# Design review: a nanobody against a YqgQ family protein

The target is a YqgQ family protein from Bacillaceae.

Target sequence: MKKTVFEVQQLLKRFGMFVYTGNRLGDLELMEEELHELYDMKMIDQDLYLEARMILKAEMTKERDKYESNN

Starting nanobody, numbered sequentially rather than by an antibody scheme: EVQLVESGGGLVQPGGSLRLSCAASGRTFEDYSIGWFRQAPGKGRELVASIFSTGGNTYYPDSVEGRFTISRDNAKRMVYLQMNSLRAEDTAVYYCAAIPPTPRENDDLYWGQGTQVTVSS

Backbone model:
């Protein structure tokens, strides 16, 4: 099954937790915090949490790479 | 804390195969989720495979689905990426990366140093 940031957004919306700010990296960081909160509250299991967290980390990595110059 | 070292990269012809290895050291390896990323010249790192600590579930993006297979051997503290039907666009530095199982830490991925894969005639 394809796993995307969109699917993580939909997951967070089901729990009323997603707030769009317009800053891509900031929104990803907020999504990760909201995801962690769901896991702490036992609303999602460990497999789903780790899967969604990897998706967010991968996208954050890609976003950071866009704005960082390497020599 | 976990430390990761990639190996198995090299030069291969289109249509060929390579198997990458990621050796892990440190605490309870079996609790970590592991991902393989790649970075082509001038591009950001992209996830190409992941395997989760529980249940053995895996993930692949469409670009490699059916060609790449991630697996793990917890007894040997190894994660493998079998790459088949390689194409020129698979040329990149390949990294393994780990997420610890502890959900309370705002921790970043633990990264290996990378291994070069070049697909060329």
């Amino acid at each position: 099954m394809k796993k995307t940031v969109f699917e993580v957004q939909q997951l967070l919306k089901r729990f009323g937790m997603f707030v769009y700010t317009g800053n891509r990296l900031g929104d990803l960081e907020l999504m990760e915090e909201e995801l962690h909160e769901l896991y702490d509250m036992k609303m999602i299991d460990q497999d789903l949490y780790l899967e969604a967290r990897m998706i967010l980390k991968a996208e954050m990595t890609k976003e950071r790479d866009k704005y960082e110059s390497n020599n | 804390e976990v430390q990761l070292v990639e190996s198995g990269g090299g030069l291969v012809q289109p249509g060929g195969s390579l198997r990458l290895s990621c050796a892990a050291s440190g605490r309870t390896f079996e609790d970590y989720s592991i991902g393989w990323f790649r970075q082509a010249p001038g591009k950001g790192r992209e996830l190409v495979a992941s395997i989760f600590s529980t249940g053995g579930n895996t993930y692949y993006p469409d670009s490699v689905e059916g060609r790449f297979t991630i697996s793990r051997d917890n007894a040997k503290r190894m994660v493998y990426l079998q790459m088949n039907s390689l194409r020129a666009e698979d040329t990149a530095v390949y990294y393994c990366a780990a997420i610890p199982p502890t959900p309370r830490e705002n921790d970043d991925l633990y990264w290996g140093q990378g291994t070069q894969v070049t697909v060329s005639s």

All structures and binding outcomes here are computed, and none has been tested by experiment.

## Design 1: G35E, T54P, D107E

With G35E, T54P and D107E, the nanobody is predicted to bind far more weakly than the starting design. Originally, Gly35 in CDR1 grazes target Met54, Thr54 in CDR2 hydrogen-bonds to target Asp47, and the backbone of Asp107 in CDR3 bonds to target Lys57. The variant has no reliable pose. Glutamate may crowd the space beside the methionine, and proline cannot donate threonine's hydrogen bond.

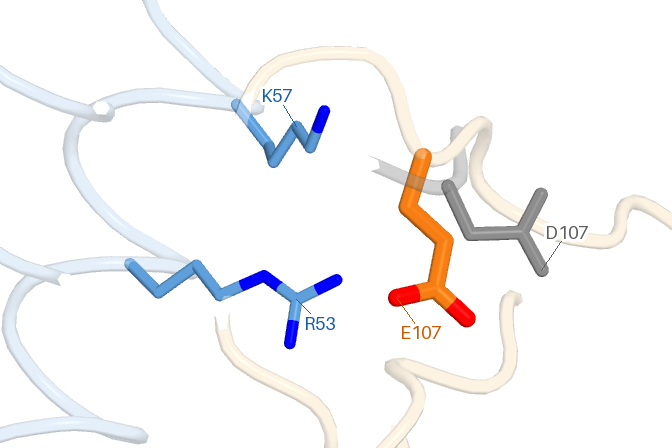
D107E overlaid on the earlier pose near target Arg53 and Lys57, with the old side chain gray, the new one orange and target residues blue. These views use one predicted model apiece and draw its polar contacts as dashes; only those that persist from model to model count as bonds in the text.

## Design 2: T54L, I99G, P103Q

Predicted binding is much weaker with T54L, I99G and P103Q. In the working design, CDR3 rests Ile99 against target Arg53, Met54 and Lys57, and Pro103 against target His36 and Tyr49. The model cannot place the variant confidently. Stripping away the isoleucine side chain plausibly costs packing, though the Thr54 hydroxyl disappears too.

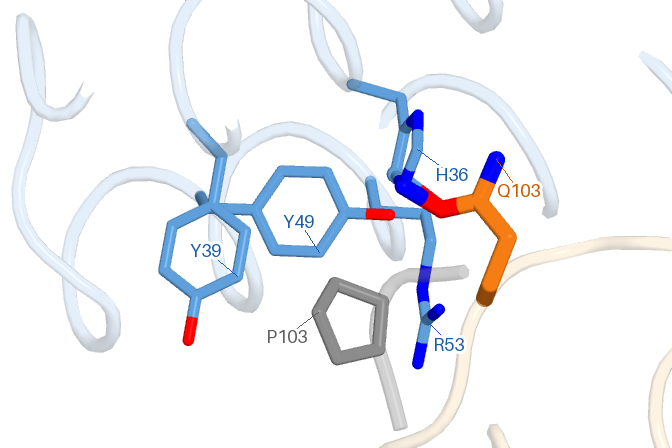
P103Q beside target His36, Tyr39, Tyr49 and Arg53.

## Design 3: S33F, N57H

S33F and N57H together are predicted to weaken binding. Both original residues sit at the margin of contact, Ser33 in CDR1 near target Leu50 and Met54, and Asn57 in CDR2 near target Asp47. No dependable pose emerges. A light contact need not mean spare room, and the rings may be too large here.

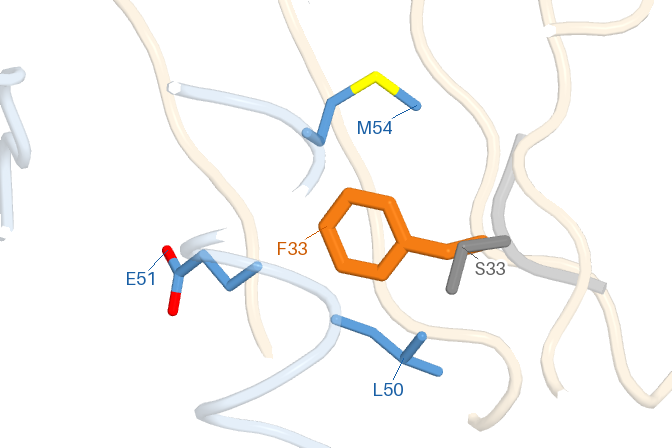
S33F near target Leu50, Glu51 and Met54.

## Design 4: S33D, P103H

The design carrying S33D and P103H is predicted to bind more weakly. Asp33 forms a salt bridge with target Arg53, while His103 keeps proline's contact with target His36 and trades Tyr49 for Glu32. Binder Phe52 and Thr54 gain packing, but framework Asp62 loses its salt bridge to target Lys2. The contacts do not clearly explain the decline, and a new ion pair evidently guarantees little.

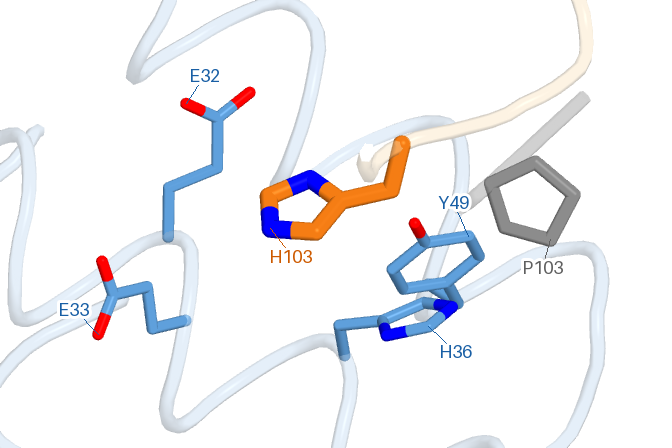
P103H with target Glu32, Glu33, His36 and Tyr49, the old binder overlaid on the new pose.

## Design 5: D107E, L109N

D107E with L109N leaves predicted binding about the same, and the starting sequence remains the working design. Glu107 keeps the bond to target Lys57, as suits an interaction made through the backbone. Asn109 only brushes that lysine, where leucine lay against it. Elsewhere, new contacts from binder Thr54 and Pro101 may offset losses at Asp62, Ile99 and Pro103. Since D107E is tolerated here, G35E and T54P become the likelier culprits in design 1.

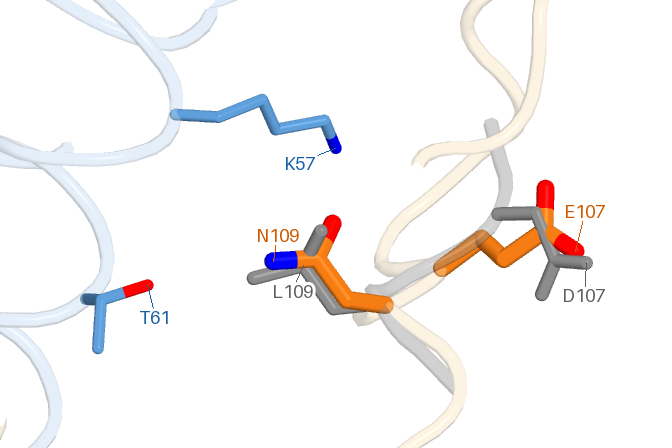
D107E and L109N near target Lys57 and Thr61, the old binder overlaid on the new pose.

## Design 6: T102P, L109Y

A large drop in predicted binding follows T102P and L109Y, with no trustworthy pose. Both lie in CDR3, where Thr102 skims target Arg53 and Leu109 meets target Lys57. Proline could restrict the loop's shape, or tyrosine could overfill the leucine's place.

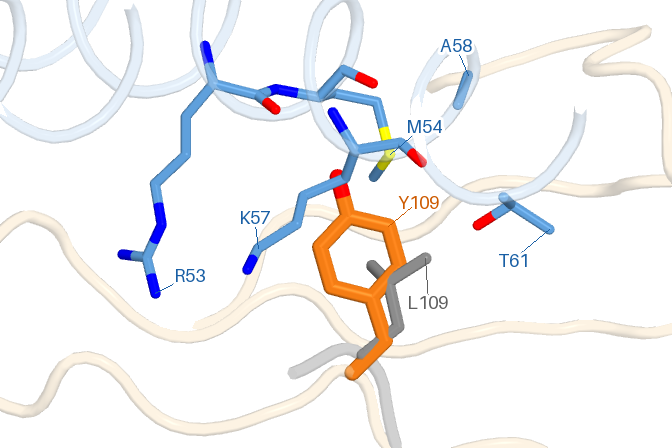
L109Y overlaid on the earlier pose, near target Met54, Lys57, Ala58 and Thr61.

## Design 7: S50L, P103Y

With S50L and P103Y, the nanobody is predicted to bind more weakly. Ser50 in CDR2 already fits against target Met54, so leucine may lack room despite its suitable hydrophobic character. Tyrosine replaces the proline lying on target His36 and Tyr49. The new pose is uncertain, and neither change can be judged separately.

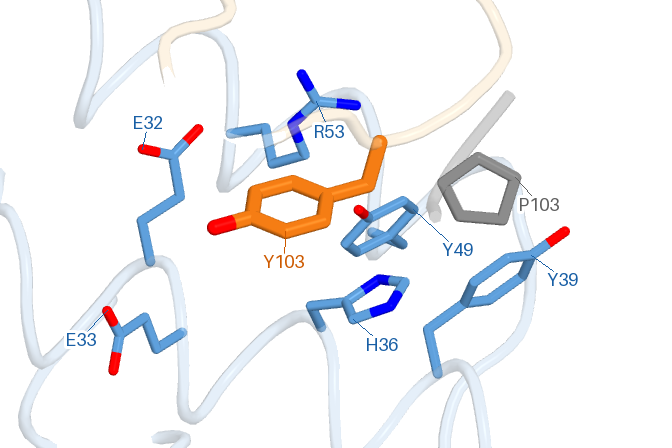
P103Y among target Glu32, Glu33, His36 and Tyr49.

## Design 8: S50M, L109Q

S50M and L109Q are predicted to make binding far weaker, and the variant cannot be positioned reliably. The serine against target Met54 is again enlarged, while the leucine against target Lys57 turns polar. Because design 5 tolerates a polar residue at binder position 109, crowding at position 50 is the more plausible cause.

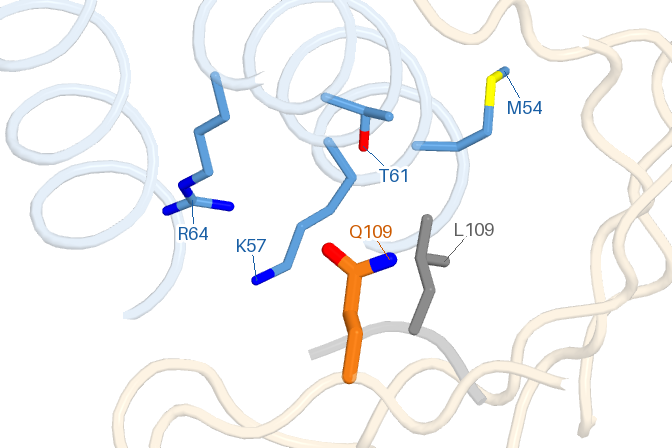
L109Q near target Met54, Lys57, Thr61 and Arg64.

## Design 9: Y59F, E105S, L109Y

Combining Y59F, E105S and L109Y gives much weaker predicted binding. Tyr59 in CDR2 lies against target Lys3 and hydrogen-bonds to its backbone, which a phenylalanine side chain cannot do. Binder Glu105 has no consistent target contact to lose. There is no credible pose to inspect, but L109Y, shared with design 6, is also suspect.

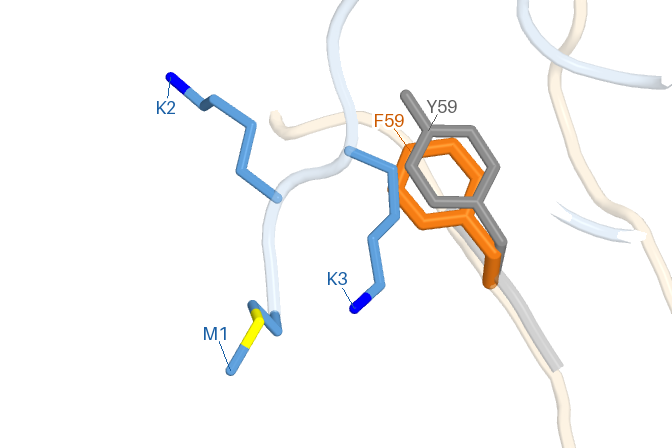
Y59F overlaid on the earlier pose beside target Met1, Lys2 and Lys3.

## Design 10: I99W, R104W

The double change I99W and R104W is predicted to bind far more weakly. It replaces the isoleucine fitted against target Arg53, Met54 and Lys57, and the arginine resting on target His36. Two bulky indoles may stop CDR3 from seating, although the pose is too uncertain to show this.

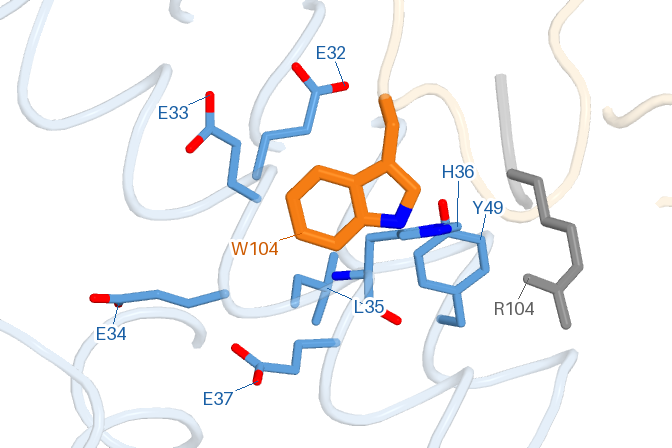
R104W overlaid on the earlier pose, near target Glu32, Glu33, His36 and Glu37.

## Design 11: Y59N, P103F

Y59N and P103F yield a nanobody predicted to bind more tightly, which becomes the working design. Phe103 spreads over target Glu32, Glu33, His36 and Arg53, whereas proline covered His36 and Tyr49. The backbone of binder Thr102 gains a hydrogen bond to target Arg53, although binder Glu105 approaches the like-charged target Glu33.

Asn59 gives up tyrosine's hydrogen bond and only grazes the target's N-terminus and Glu51. The gain therefore seems likelier to come from the phenyl ring covering histidine and the carbon stems of charged side chains, but neither change is tested alone.

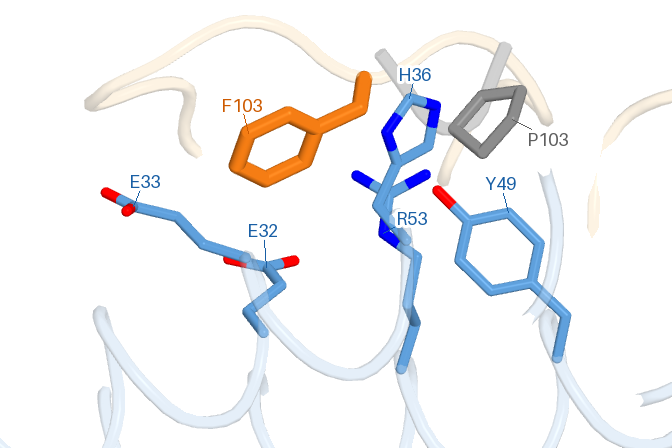
P103F with target Glu32, Glu33, His36 and Arg53, the old binder overlaid on the new pose.

## Design 12: F103L, L109I

Against the new working design, F103L and L109I are predicted to weaken binding sharply. Leucine lacks the flat face that Phe103 presents around target His36. Isoleucine branches closer to the backbone than Leu109, which now contacts target Met54 and Lys57. No reliable pose remains, suggesting that shape matters at one or both sites even when hydrophobicity is preserved.

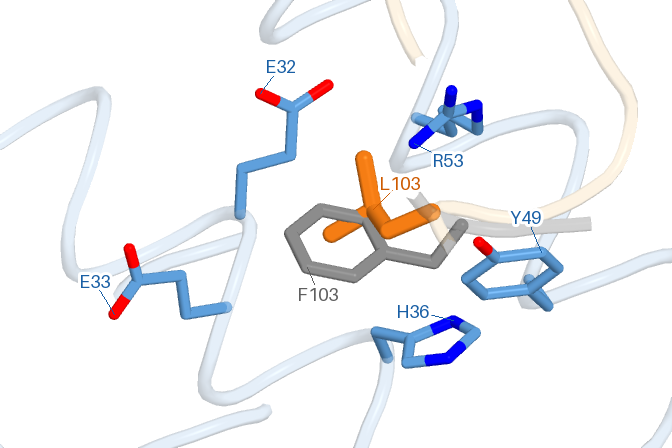
F103L near target Glu32, Glu33, His36 and Arg53.

## Design 13: D31I, S53R, F103K

D31I, S53R and F103K produce far weaker predicted binding. Binder position 31 stays out of steady contact. In CDR2, the new arginine hydrogen-bonds to target Gln46, which serine only grazed. Lys103 touches target Glu32 and His36 and forms a salt bridge with Glu33, but both its packing on target Arg53 and binder Thr102's bond to that residue disappear. Exposed polar pairs compete with water and may be poor compensation for the ring.

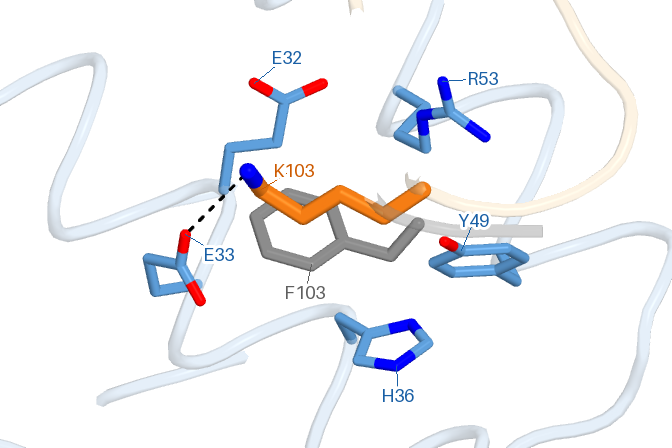
F103K near target Glu32, Glu33, His36 and Arg53.

## Design 14: F52S, P100G

Tighter binding is predicted for F52S with P100G, and both are carried forward. Ser52 in CDR2 exchanges phenylalanine's packing on target Leu50 and Glu51 for a hydrogen bond to target Asp47. Binder Ser53 also bonds to that aspartate, Thr54 settles against it, and Asn59 meets target Lys2. Gly100 retains proline's backbone bond to target Arg53. Removing the phenyl ring may let CDR2 approach the carboxylate, while glycine may relax CDR3.

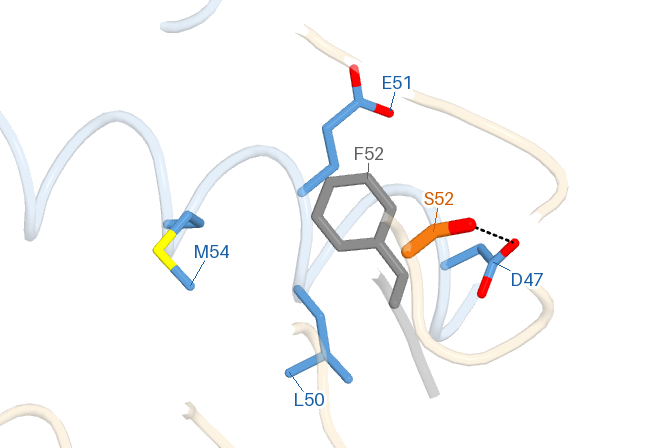
F52S beside target Asp47, Leu50, Glu51 and Met54.

## Design 15: S33A, S53L, N57G

The variant with S33A, S53L and N57G is predicted to bind more tightly still and takes over as the working design. Leu53 lies across target Gln46, Asp47 and Leu50, and hydrogen-bonds to Asp47 through its backbone, so losing the serine does not leave that acid unpaired. Ala33 preserves the contact with target Leu50, while Gly57 gives up asparagine's contact with target Glu51.

Binder Thr54 loses its hold on target Asp47, and Ile99 its contact with target Lys57. Better nonpolar cover around target Leu50 plausibly outweighs these losses, though the changes share the credit.

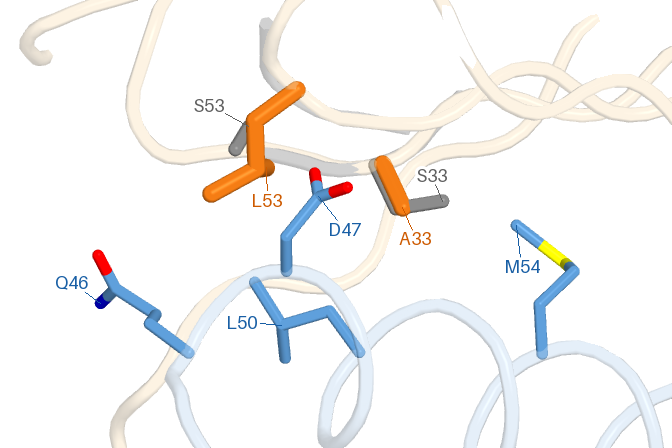
S53L and S33A near target Gln46, Asp47, Leu50 and Met54.

## Design 16: I99W, T102G

Predicted binding falls steeply with I99W and T102G. Ile99 packs against target Arg53 and Met54, and Thr102 bonds to that arginine through its backbone. Glycine could in principle keep this bond, but no convincing pose is found. As in design 10, tryptophan may be too large, though a looser loop could contribute.

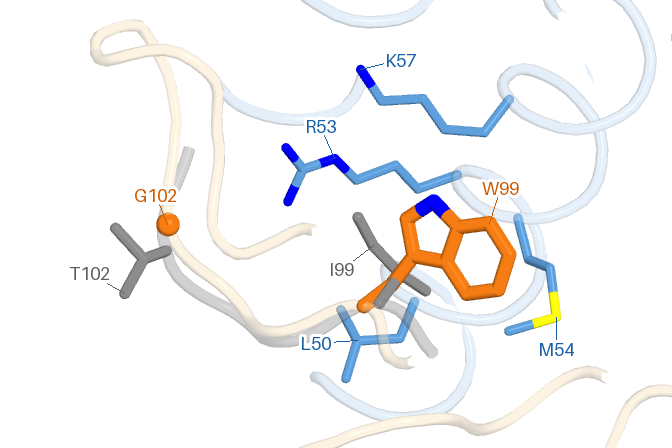
I99W and T102G near target Leu50, Arg53, Met54 and Lys57.

## Design 17: I99F, D107W

I99F paired with D107W is predicted to bind more weakly. Phe99 extends isoleucine's contacts to target Leu50 and Lys57. Trp107 packs against target Glu32, His36 and Arg53 and makes backbone bonds to Arg53 and Lys57. It removes aspartate's unfavorable proximity to Glu32, but also its salt bridges to those basic residues. Among other shifts, binder Leu53 releases target Asp47. The added bulk apparently fails to repay the lost polar interactions.

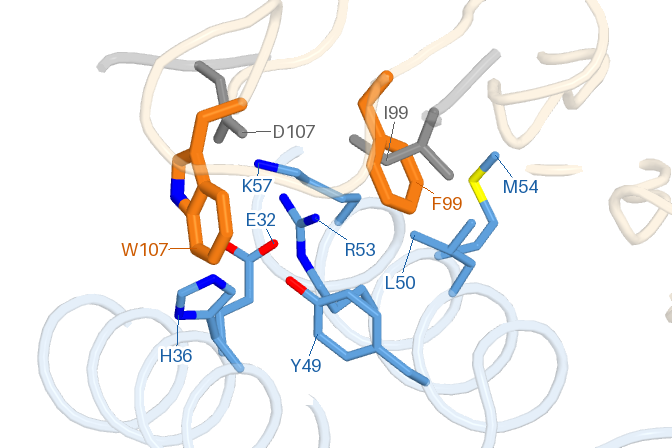
D107W and I99F near target Glu32, His36, Arg53, Met54 and Lys57.

## Design 18: T54G, I99V, D108F

With T54G, I99V and D108F, the nanobody is predicted to bind far more weakly, and it adopts a different pose. Gly54 loses threonine's slight contact with target Asp47. Val99 moves from target Arg53 and Met54 to Phe15 and Met43. Phe108 meets target Leu11 and Phe15, whereas aspartate lay near Lys57 and Arg64. These hydrophobic contacts accompany the loss of the original fit rather than adding to it.

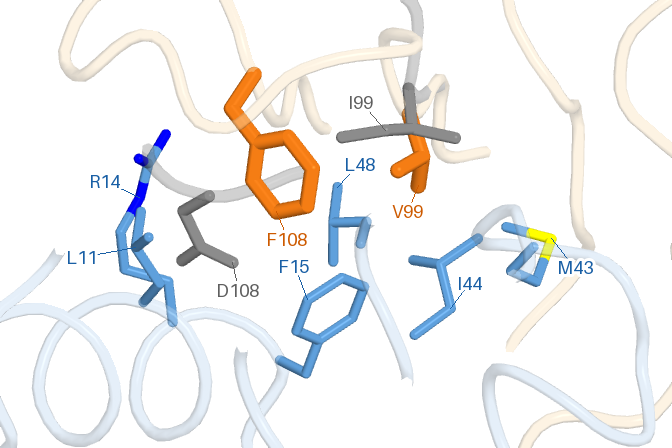
I99V and D108F near target Leu11, Phe15 and Met43, the old binder overlaid on the new pose.

## The resulting design and what the target wants

Design 15 is the best overall, carrying S33A, F52S, S53L, N57G, Y59N, P100G and P103F. It is predicted to bind far more tightly than the start, with a confidently modelled interface.

Final sequence: EVQLVESGGGLVQPGGSLRLSCAASGRTFEDYAIGWFRQAPGKGRELVASISLTGGGTNYPDSVEGRFTISRDNAKRMVYLQMNSLRAEDTAVYYCAAIGPTFRENDDLYWGQGTQVTVSS

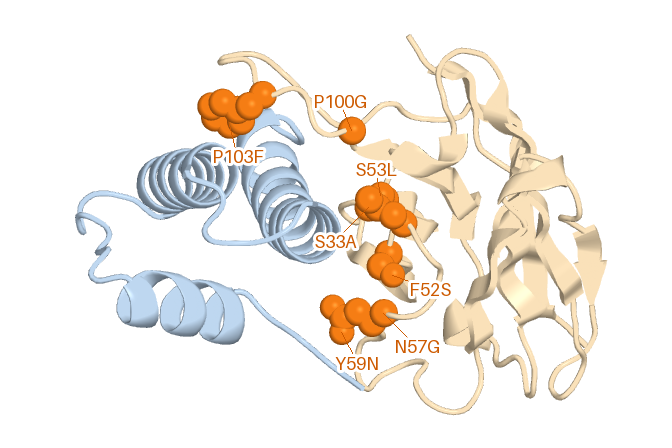
The final complex, with the target pale blue, the binder pale orange and side chains that differ from the start as orange spheres.

The predictions favor close nonpolar packing along the target's helical stretch from Leu50 to Thr61. Binder Ala33 and Leu53 cover Leu50, while Ile99 and Leu109 meet Met54. The framework also takes part, with binder Phe37 and Leu47 against target Ala58 and Trp111 against target Thr61. Around target Glu32, Glu33 and His36, phenylalanine is the favored residue at binder position 103.

The modelled polar interactions rely on both backbone and charge. Binder Gly100 and Thr102 bond to target Arg53 through the main chain, as Leu53 does to target Asp47. Acidic Asp107 pairs with target Arg53 and Lys57. At the edges, binder Arg45 pairs with target Asp65, binder Asp62 pairs with target Lys2, and Asn59 bonds to the backbone of target Lys3.

Because every change comes with others, preferences at single positions remain inferences. The predictions favor keeping binder positions 33, 35, 50 and 52 small, and retaining Ile99 and Phe103. They discourage aromatic bulk at 99 or 109, proline at 54 or 102, and giving up well-fitted packing merely to add a salt bridge.